Our target is a coiled coil domain-containing protein from Gammaproteobacteria. The site lies mostly along its helices, a long surface of alanines and larger hydrophobic side chains bordered by charged ones. We start with an 89-residue minibinder that lays two helices against it. All structures and binding effects here are computed, and none is measured.

Target sequence: MSERQKHVDTMKAKIDEWNNDINEIEKKAKNASSDLNEEYQSQIGALKKQRDEAFVKLEEIQNTTDSAWQDVKSGAEDAWDAISHAFSSAKEKLFDKTGSK

Starting binder: NKEEDKIRLKELKKKKKRLKKELKKAIEEQKEFVEEFLSDSDDGPSPEDVKKFFKVLQEGITEILDILFQIVRVSDEIEEVEIELELEQ

Backbone model:
């Protein structure tokens, strides 16, 4: 398995994690107040669109030239890490503190 | 035309350098926004806070992905122009 393919496979796995995080946000939104749930449902649709766009971009990176791959690989990894952190944080932060009081 | 290709190559390399800087900046801004939001709330988010958080998040992700794609395109174009210049020698 090539070095590029290993990086691309890791990024594909991160998209699956984003999908799981989106699903968990959707489940937790059911337990929020009706105003808060409505806002989460509006945002879930947009997040799914972003996930689909990320997948399309990843396929383009997979099929690009070796020169372009070398130019983007570290930036793509950093981007995927930041996006993954943002989804994970949204899942955990936006719900956990509202129930304590 | 060789001279036009040299000018185009110089412009593409400048664009690539700028795009790489913009990518790093966009990624860092996204990280800072998320960390600021996560550190800030003892009371839980209002619907307005949720809307703002996800809107800024989505705009940041869109910007990051768009810049990344532009770098791919520019890198491919640079290689094409470099090949053409070699063939013109």
């Amino acid at each position: 398995m090539s070095e590029r393919q290993k990086h691309v496979d890791t990024m594909k796995a991160k998209i699956d994690e984003w999908n799981n995080d989106i699903n968990e946000i959707e489940k937790k939104a059911k337990n929020a107040s009706s105003d808060l749930n409505e806002e989460y449902q509006s945002q879930i649709g947009a997040l799914k669109k972003q996930r689909d766009e990320a997948f399309v971009k990843l396929e383009e990176i997979q099929n690009t030239t070796d020169s372009a791959w070398q130019d983007v690989k570290s930036g793509a990894e950093d981007a995927w890490d930041a996006i993954s952190h943002a989804f994970s944080s949204a899942k955990e932060k936006l719900f956990d503190k509202t129930g304590s009081k | 035309n060789k001279e036009e290709d040299k000018i185009r190559l110089k412009e593409l390399k400048k664009k690539k350098k700028r795009l790489k800087k913009e990518l790093k900046k966009a990624i860092e801004e996204q990280k800072e926004f998320v960390e600021e939001f996560l550190s800030d709330s003892d009371d839980g988010p209002s619907p307005e806070d949720v809307k703002k958080f996800f809107k800024v998040l989505q705009e940041g992700i869109t910007e990051i992905l768009d810049i990344l794609f532009q770098i791919v395109r520019v890198s491919d174009e640079i290689e094409e122009v470099e090949i053409e210049l070699e063939l013109e020698q």

## Step 1: Ile71Val

The Ile71Val variant's affinity is estimated to be close to that of the baseline, our best design so far. On the binder's second helix, either side chain rests against target Val72, so the extra carbon seems dispensable. We keep isoleucine.

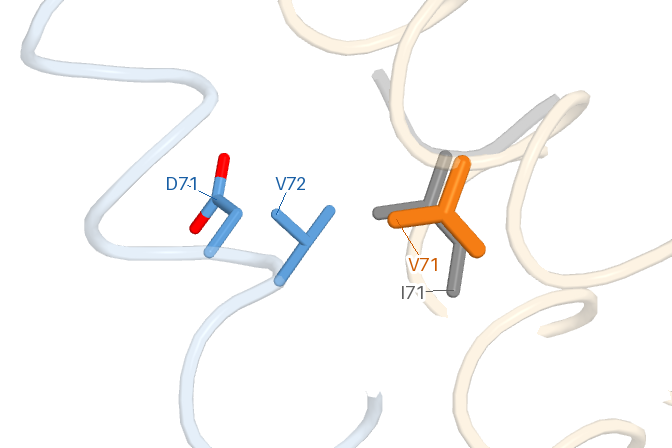
Ile71Val beside target Asp71 and Val72, with the old side chain gray, the new one orange and target residues blue. The close-ups each come from a single predicted structure, whose polar contacts are dashed; the text follows the consensus of the predictions, so the two can differ.

## Step 2: Ile61Phe

Next we evaluate Ile61Phe, which is predicted neither to help nor to hurt binding. This second-helix residue meets target Gln50, Ile83 and Phe87, and the ring also reaches Ala86. Contacts elsewhere disappear, including binder Phe37 against target Leu94, perhaps offsetting that gain. The baseline stands.

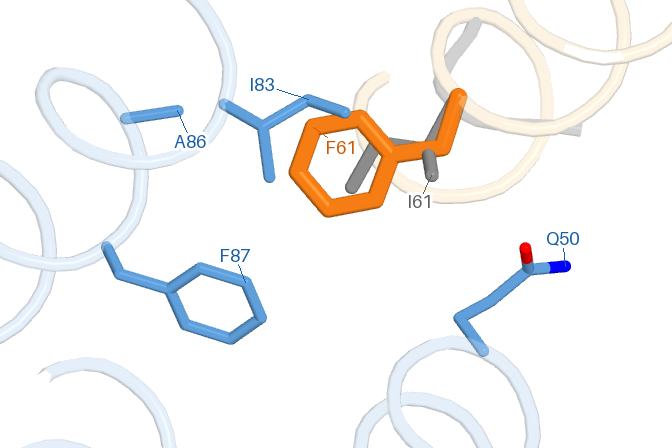
Ile61Phe with target Gln50, Ile83, Ala86 and Phe87.

## Step 3: Ser41Thr

With Ser41Thr applied, predicted binding is maintained. In the loop between the binder's helices, a backbone hydrogen bond switches from target Lys97 to Lys93. That looks like an even trade, and serine stays.

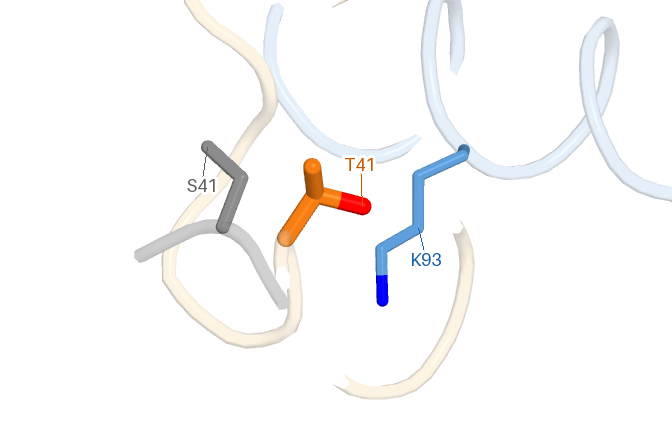
Ser41Thr near target Lys93.

## Step 4: Ile27Phe/Phe54Tyr

A pair of edits, one on each binder helix, Ile27Phe/Phe54Tyr, greatly weakens predicted binding. In the baseline, Ile27 lies against target Asp78 and Ala79, and Phe54 against Tyr40, Gln43, Leu47 and Leu94. The variant cannot be placed reliably, so we can neither describe its contacts nor divide the blame. We drop both edits.

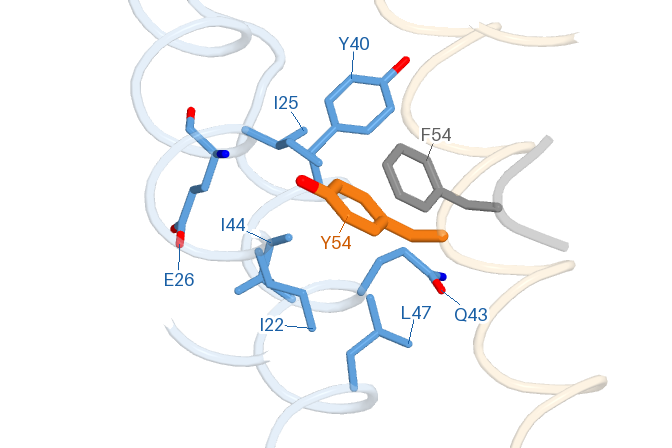
Phe54Tyr with target residues including Ile25, Tyr40, Gln43, Ile44 and Leu47.

## Step 5: Leu68Phe

When Leu68Phe is introduced, computed binding is weakened. The leucine, on the second helix, fits against target Ile61, Val72 and Ala76. Phenylalanine keeps these and adds Gly75, while binder Gln58 loses its hydrogen bond to target Gln43. The ring may be too bulky here, though the contacts don't establish that. Leucine stays.

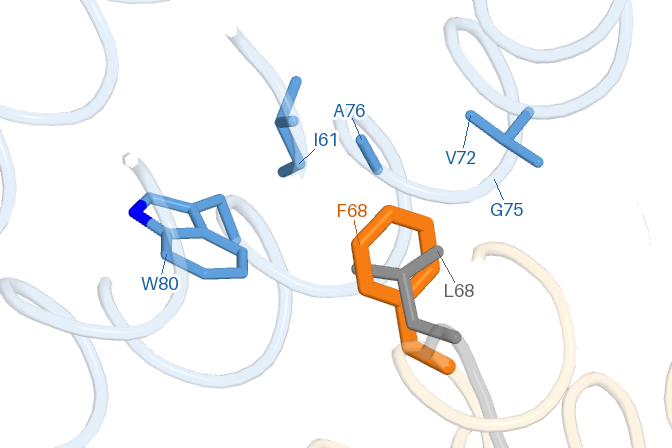
Leu68Phe among target Ile61, Val72, Gly75, Ala76 and Trp80.

## Step 6: Ile27Tyr

The affinity of Ile27Tyr is estimated to be lower than the baseline's. Tyrosine still covers target Asp78 and Ala79 and even hydrogen-bonds to Asp78. But binder Phe37 leaves target Leu94, and binder Glu79 loses its bond to target Thr65. Perhaps a ring here shifts the first helix, which would also fit step 4. We retain isoleucine.

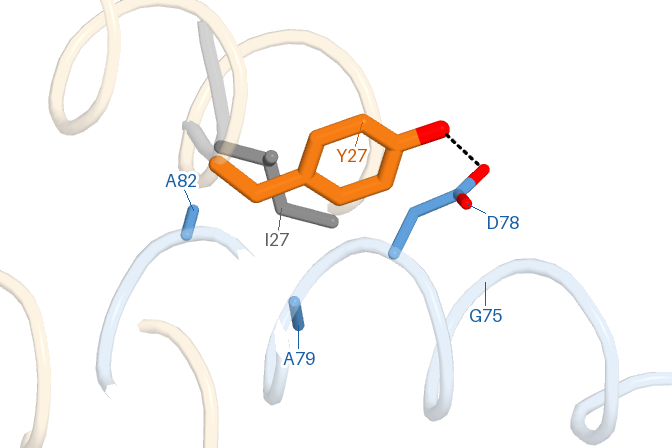
Ile27Tyr with target Gly75, Asp78, Ala79 and Ala82.

## Step 7: Phe69Trp

We evaluate Phe69Trp, and it makes little difference to modelled binding. On the second helix, phenylalanine leans on target Lys57 and Glu60, while tryptophan touches only Glu60. A larger ring apparently offers nothing to these charged neighbors, so the baseline is unchanged.

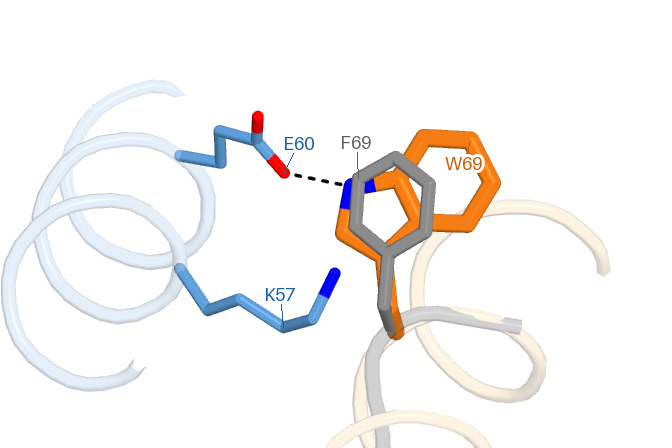
Phe69Trp beside target Lys57 and Glu60.

## Step 8: Gln58Val

With Gln58Val applied, binding is predicted to be enhanced. The glutamine, midway along the interface on the second helix, hydrogen-bonds to target Gln43 and, through a backbone bond, to Gln50. Valine gives up both and nestles against Ala46 and Leu47. Binder Leu57 now also reaches target Leu47, and binder Val50 and Phe54 reach target Phe95. A compact nonpolar side chain seems to let this hydrophobic region close more tightly. This becomes the baseline.

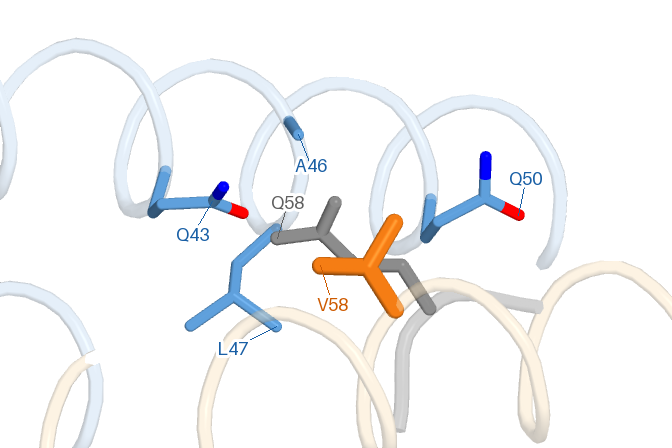
Gln58Val with target Gln43, Ala46, Leu47 and Gln50.

## Step 9: Lys31Ile/Phe69Gln

Another pair spanning both helices, Lys31Ile/Phe69Gln, strengthens predicted binding. Isoleucine takes over the lysine's contact with target Ala82, a natural partner for a nonpolar side chain. Glutamine keeps the phenylalanine's contact with target Lys57 and forms a hydrogen bond to Glu60. Both plausibly suit their surroundings, but neither is tested alone. We carry them forward together.

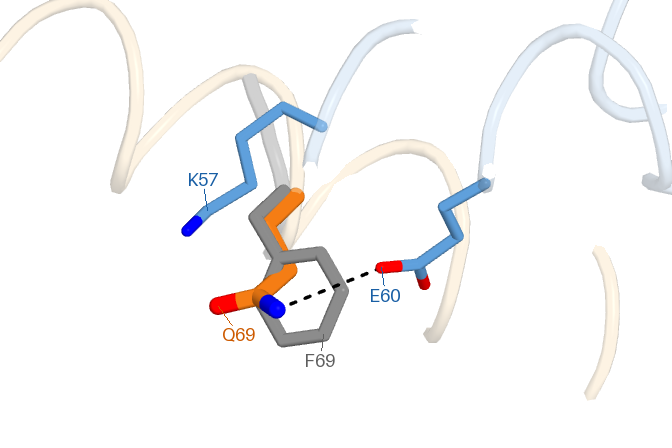
Phe69Gln beside target Lys57 and Glu60.

## Step 10: Lys20Arg/Lys51Ile

When Lys20Arg/Lys51Ile enters the new baseline, computed binding is greatly weakened. Lys20, on the first helix, forms a salt bridge with target Asp71, and Lys51, on the second, forms one with Glu39. Arginine instead bonds to the Asp71 backbone, and isoleucine simply rests against Glu39 and Tyr40. Losing both charge pairs is a likely cause, though we cannot separate them. Both lysines stay.

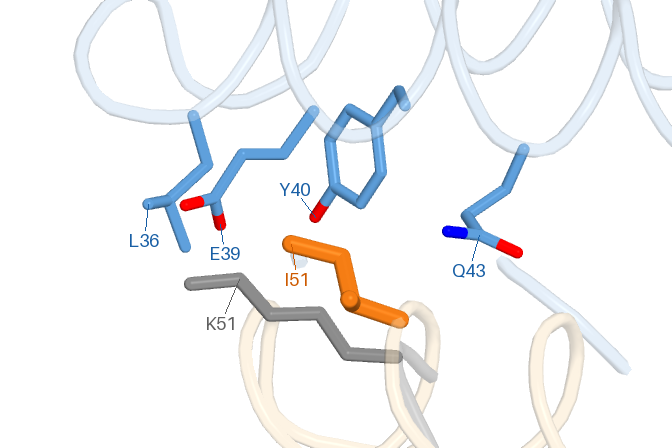
Lys51Ile with target Leu36, Glu39, Tyr40 and Gln43.

## Step 11: Val34Ser

Val34Ser has a lower estimated affinity than the baseline. This first-helix position still touches target Ala86, but serine is smaller and polar, probably a poorer cover for a methyl group. The salt bridge from binder Lys51 to target Glu39 also disappears. We keep valine.

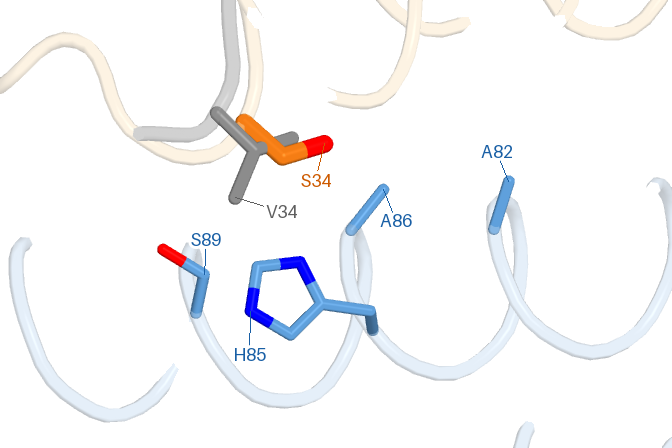
Val34Ser with target Ala82, His85, Ala86 and Ser89.

## Step 12: Glu35Asp/Ser75Ala

Evaluating Glu35Asp/Ser75Ala, we find predicted binding neither helped nor hurt. On the first helix, glutamate only grazes target His85, whereas aspartate hydrogen-bonds to it. On the second, alanine keeps the serine's contacts with target Ala68 and Asp71 but cannot bond to Asp71. The changes may cancel, or both may matter little. Neither is adopted.

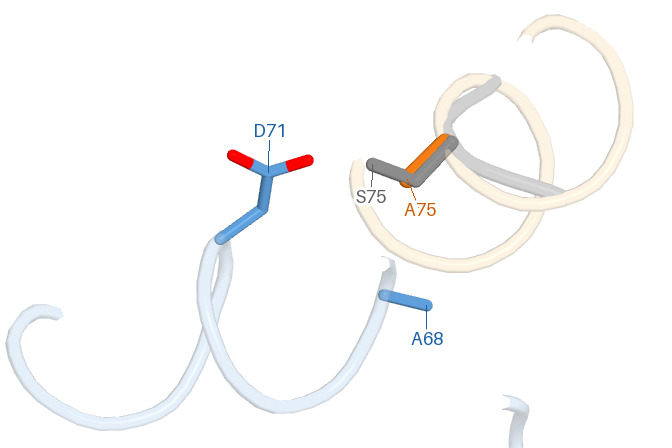
Ser75Ala beside target Ala68 and Asp71.

## Step 13: Val34Ser/Ser75Ala

With Val34Ser/Ser75Ala applied, modelled binding is reduced. Ser34 just brushes target His85, Ala86 and Ser89, where valine sits against Ala86. Ala75 keeps target Ala68 but loses Asp71. Since Val34Ser is unfavorable alone, it could account for the decline. The baseline holds.

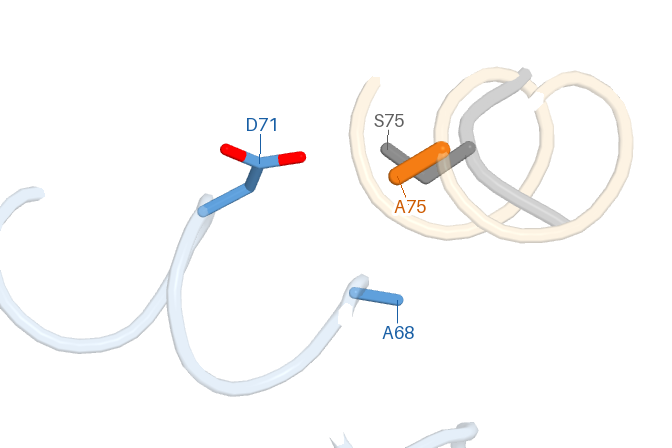
Ser75Ala with target Ala68 and Asp71.

## Step 14: Lys51Ile/Phe54Tyr

Two edits a turn apart on the second helix, Lys51Ile/Phe54Tyr, sharply weaken predicted binding. Baseline Phe54 is surrounded by target Ile25, Gln43, Ile44, Leu47, Leu94 and Phe95. In the variant the pose shifts, with tyrosine hydrogen-bonding to target Asp21 and touching Ile25, Phe87 and Leu94. Ile51 trades the Glu39 salt bridge for contacts with target Ile25, Tyr40 and Gln43. A hydroxyl may fit that largely nonpolar pocket poorly, but the lost charge could matter too. We discard both.

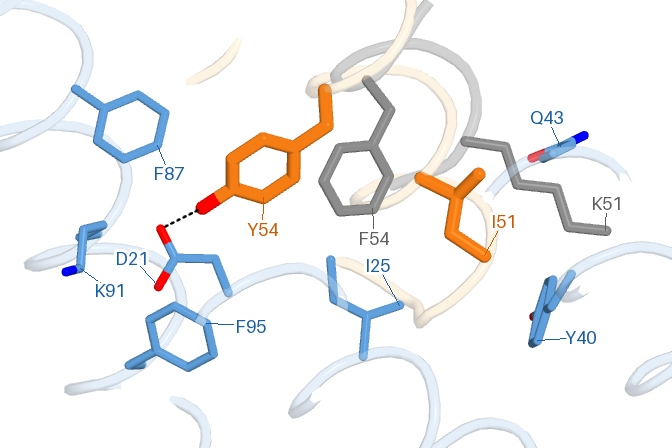
Lys51Ile/Phe54Tyr, with the old binder laid onto the new pose, near target residues including Asp21, Ile25, Tyr40 and Phe87.

## Step 15: Phe54Ser

When Phe54Ser is introduced, computed binding is far weaker. Serine hydrogen-bonds to target Gln43 but loses the ring's contacts with Ile25, Ile44, Leu47, Leu94 and Phe95. This single edit suggests that filling the pocket is central to the interface. Phenylalanine stays.

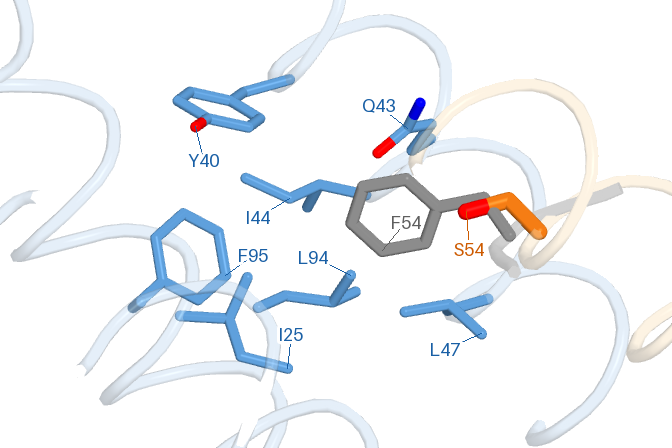
Phe54Ser amid target Ile25, Tyr40, Gln43, Ile44, Leu47, Leu94 and Phe95.

## Step 16: Lys24Arg

The estimated affinity of Lys24Arg is close to the baseline's. Neither side chain at this first-helix position makes lasting contact with the target, and the charge is preserved, so little change makes sense. We keep lysine.

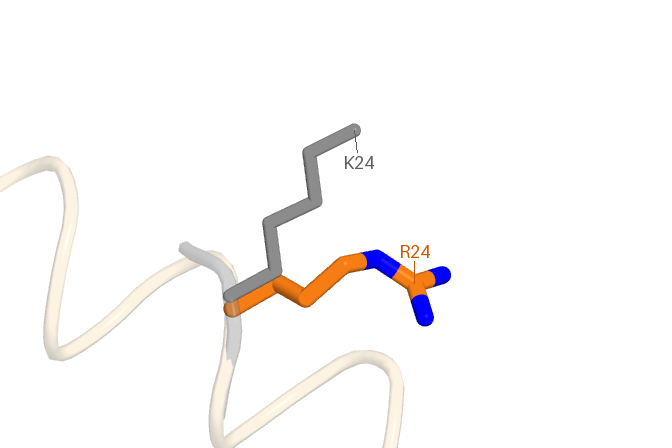
Lys24Arg, with no target residue close enough to be drawn.

## What this target wants

The best design comes from step 9 and carries Lys31Ile/Gln58Val/Phe69Gln. Its interface is confidently modelled, and it is predicted to bind far better than the start.

Final binder: NKEEDKIRLKELKKKKKRLKKELKKAIEEQIEFVEEFLSDSDDGPSPEDVKKFFKVLVEGITEILDILQQIVRVSDEIEEVEIELELEQ

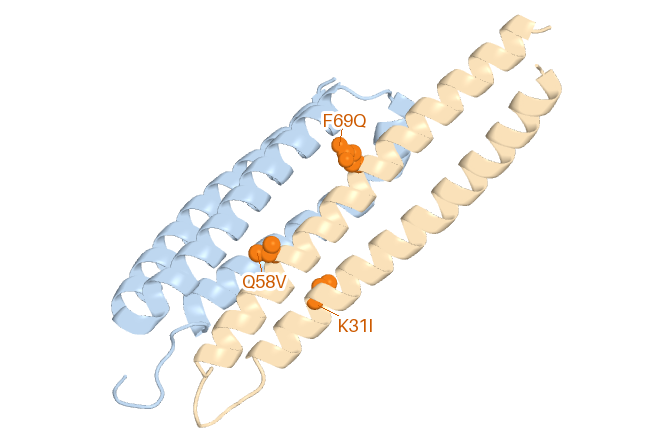
The final complex, target pale blue and binder pale orange, with side chains that differ from the start as orange spheres.

The predictions favor a hydrophobic center, with binder Phe54 filling the pocket around target Leu47, Leu94 and Phe95, and compact Val58 against target Ala46 and Leu47. They favor aliphatic side chains at binder positions 27, 34 and 68, facing target alanines. Binder Ile31, also over an alanine, and Gln69, bonded to target Glu60, are supported as a pair.

At the edges, they favor keeping binder Lys20 and Lys51 opposite target Asp71 and Glu39, though that evidence comes only from combined edits. Binder positions 24, 41, 61 and 71 tolerate the replacements tried.

They argue against serine at binder position 34 or 54, rings at 27 or 68 and, less certainly, tyrosine at 54. On this surface, a well-fitted nonpolar side chain appears to count for more than an extra hydrogen bond.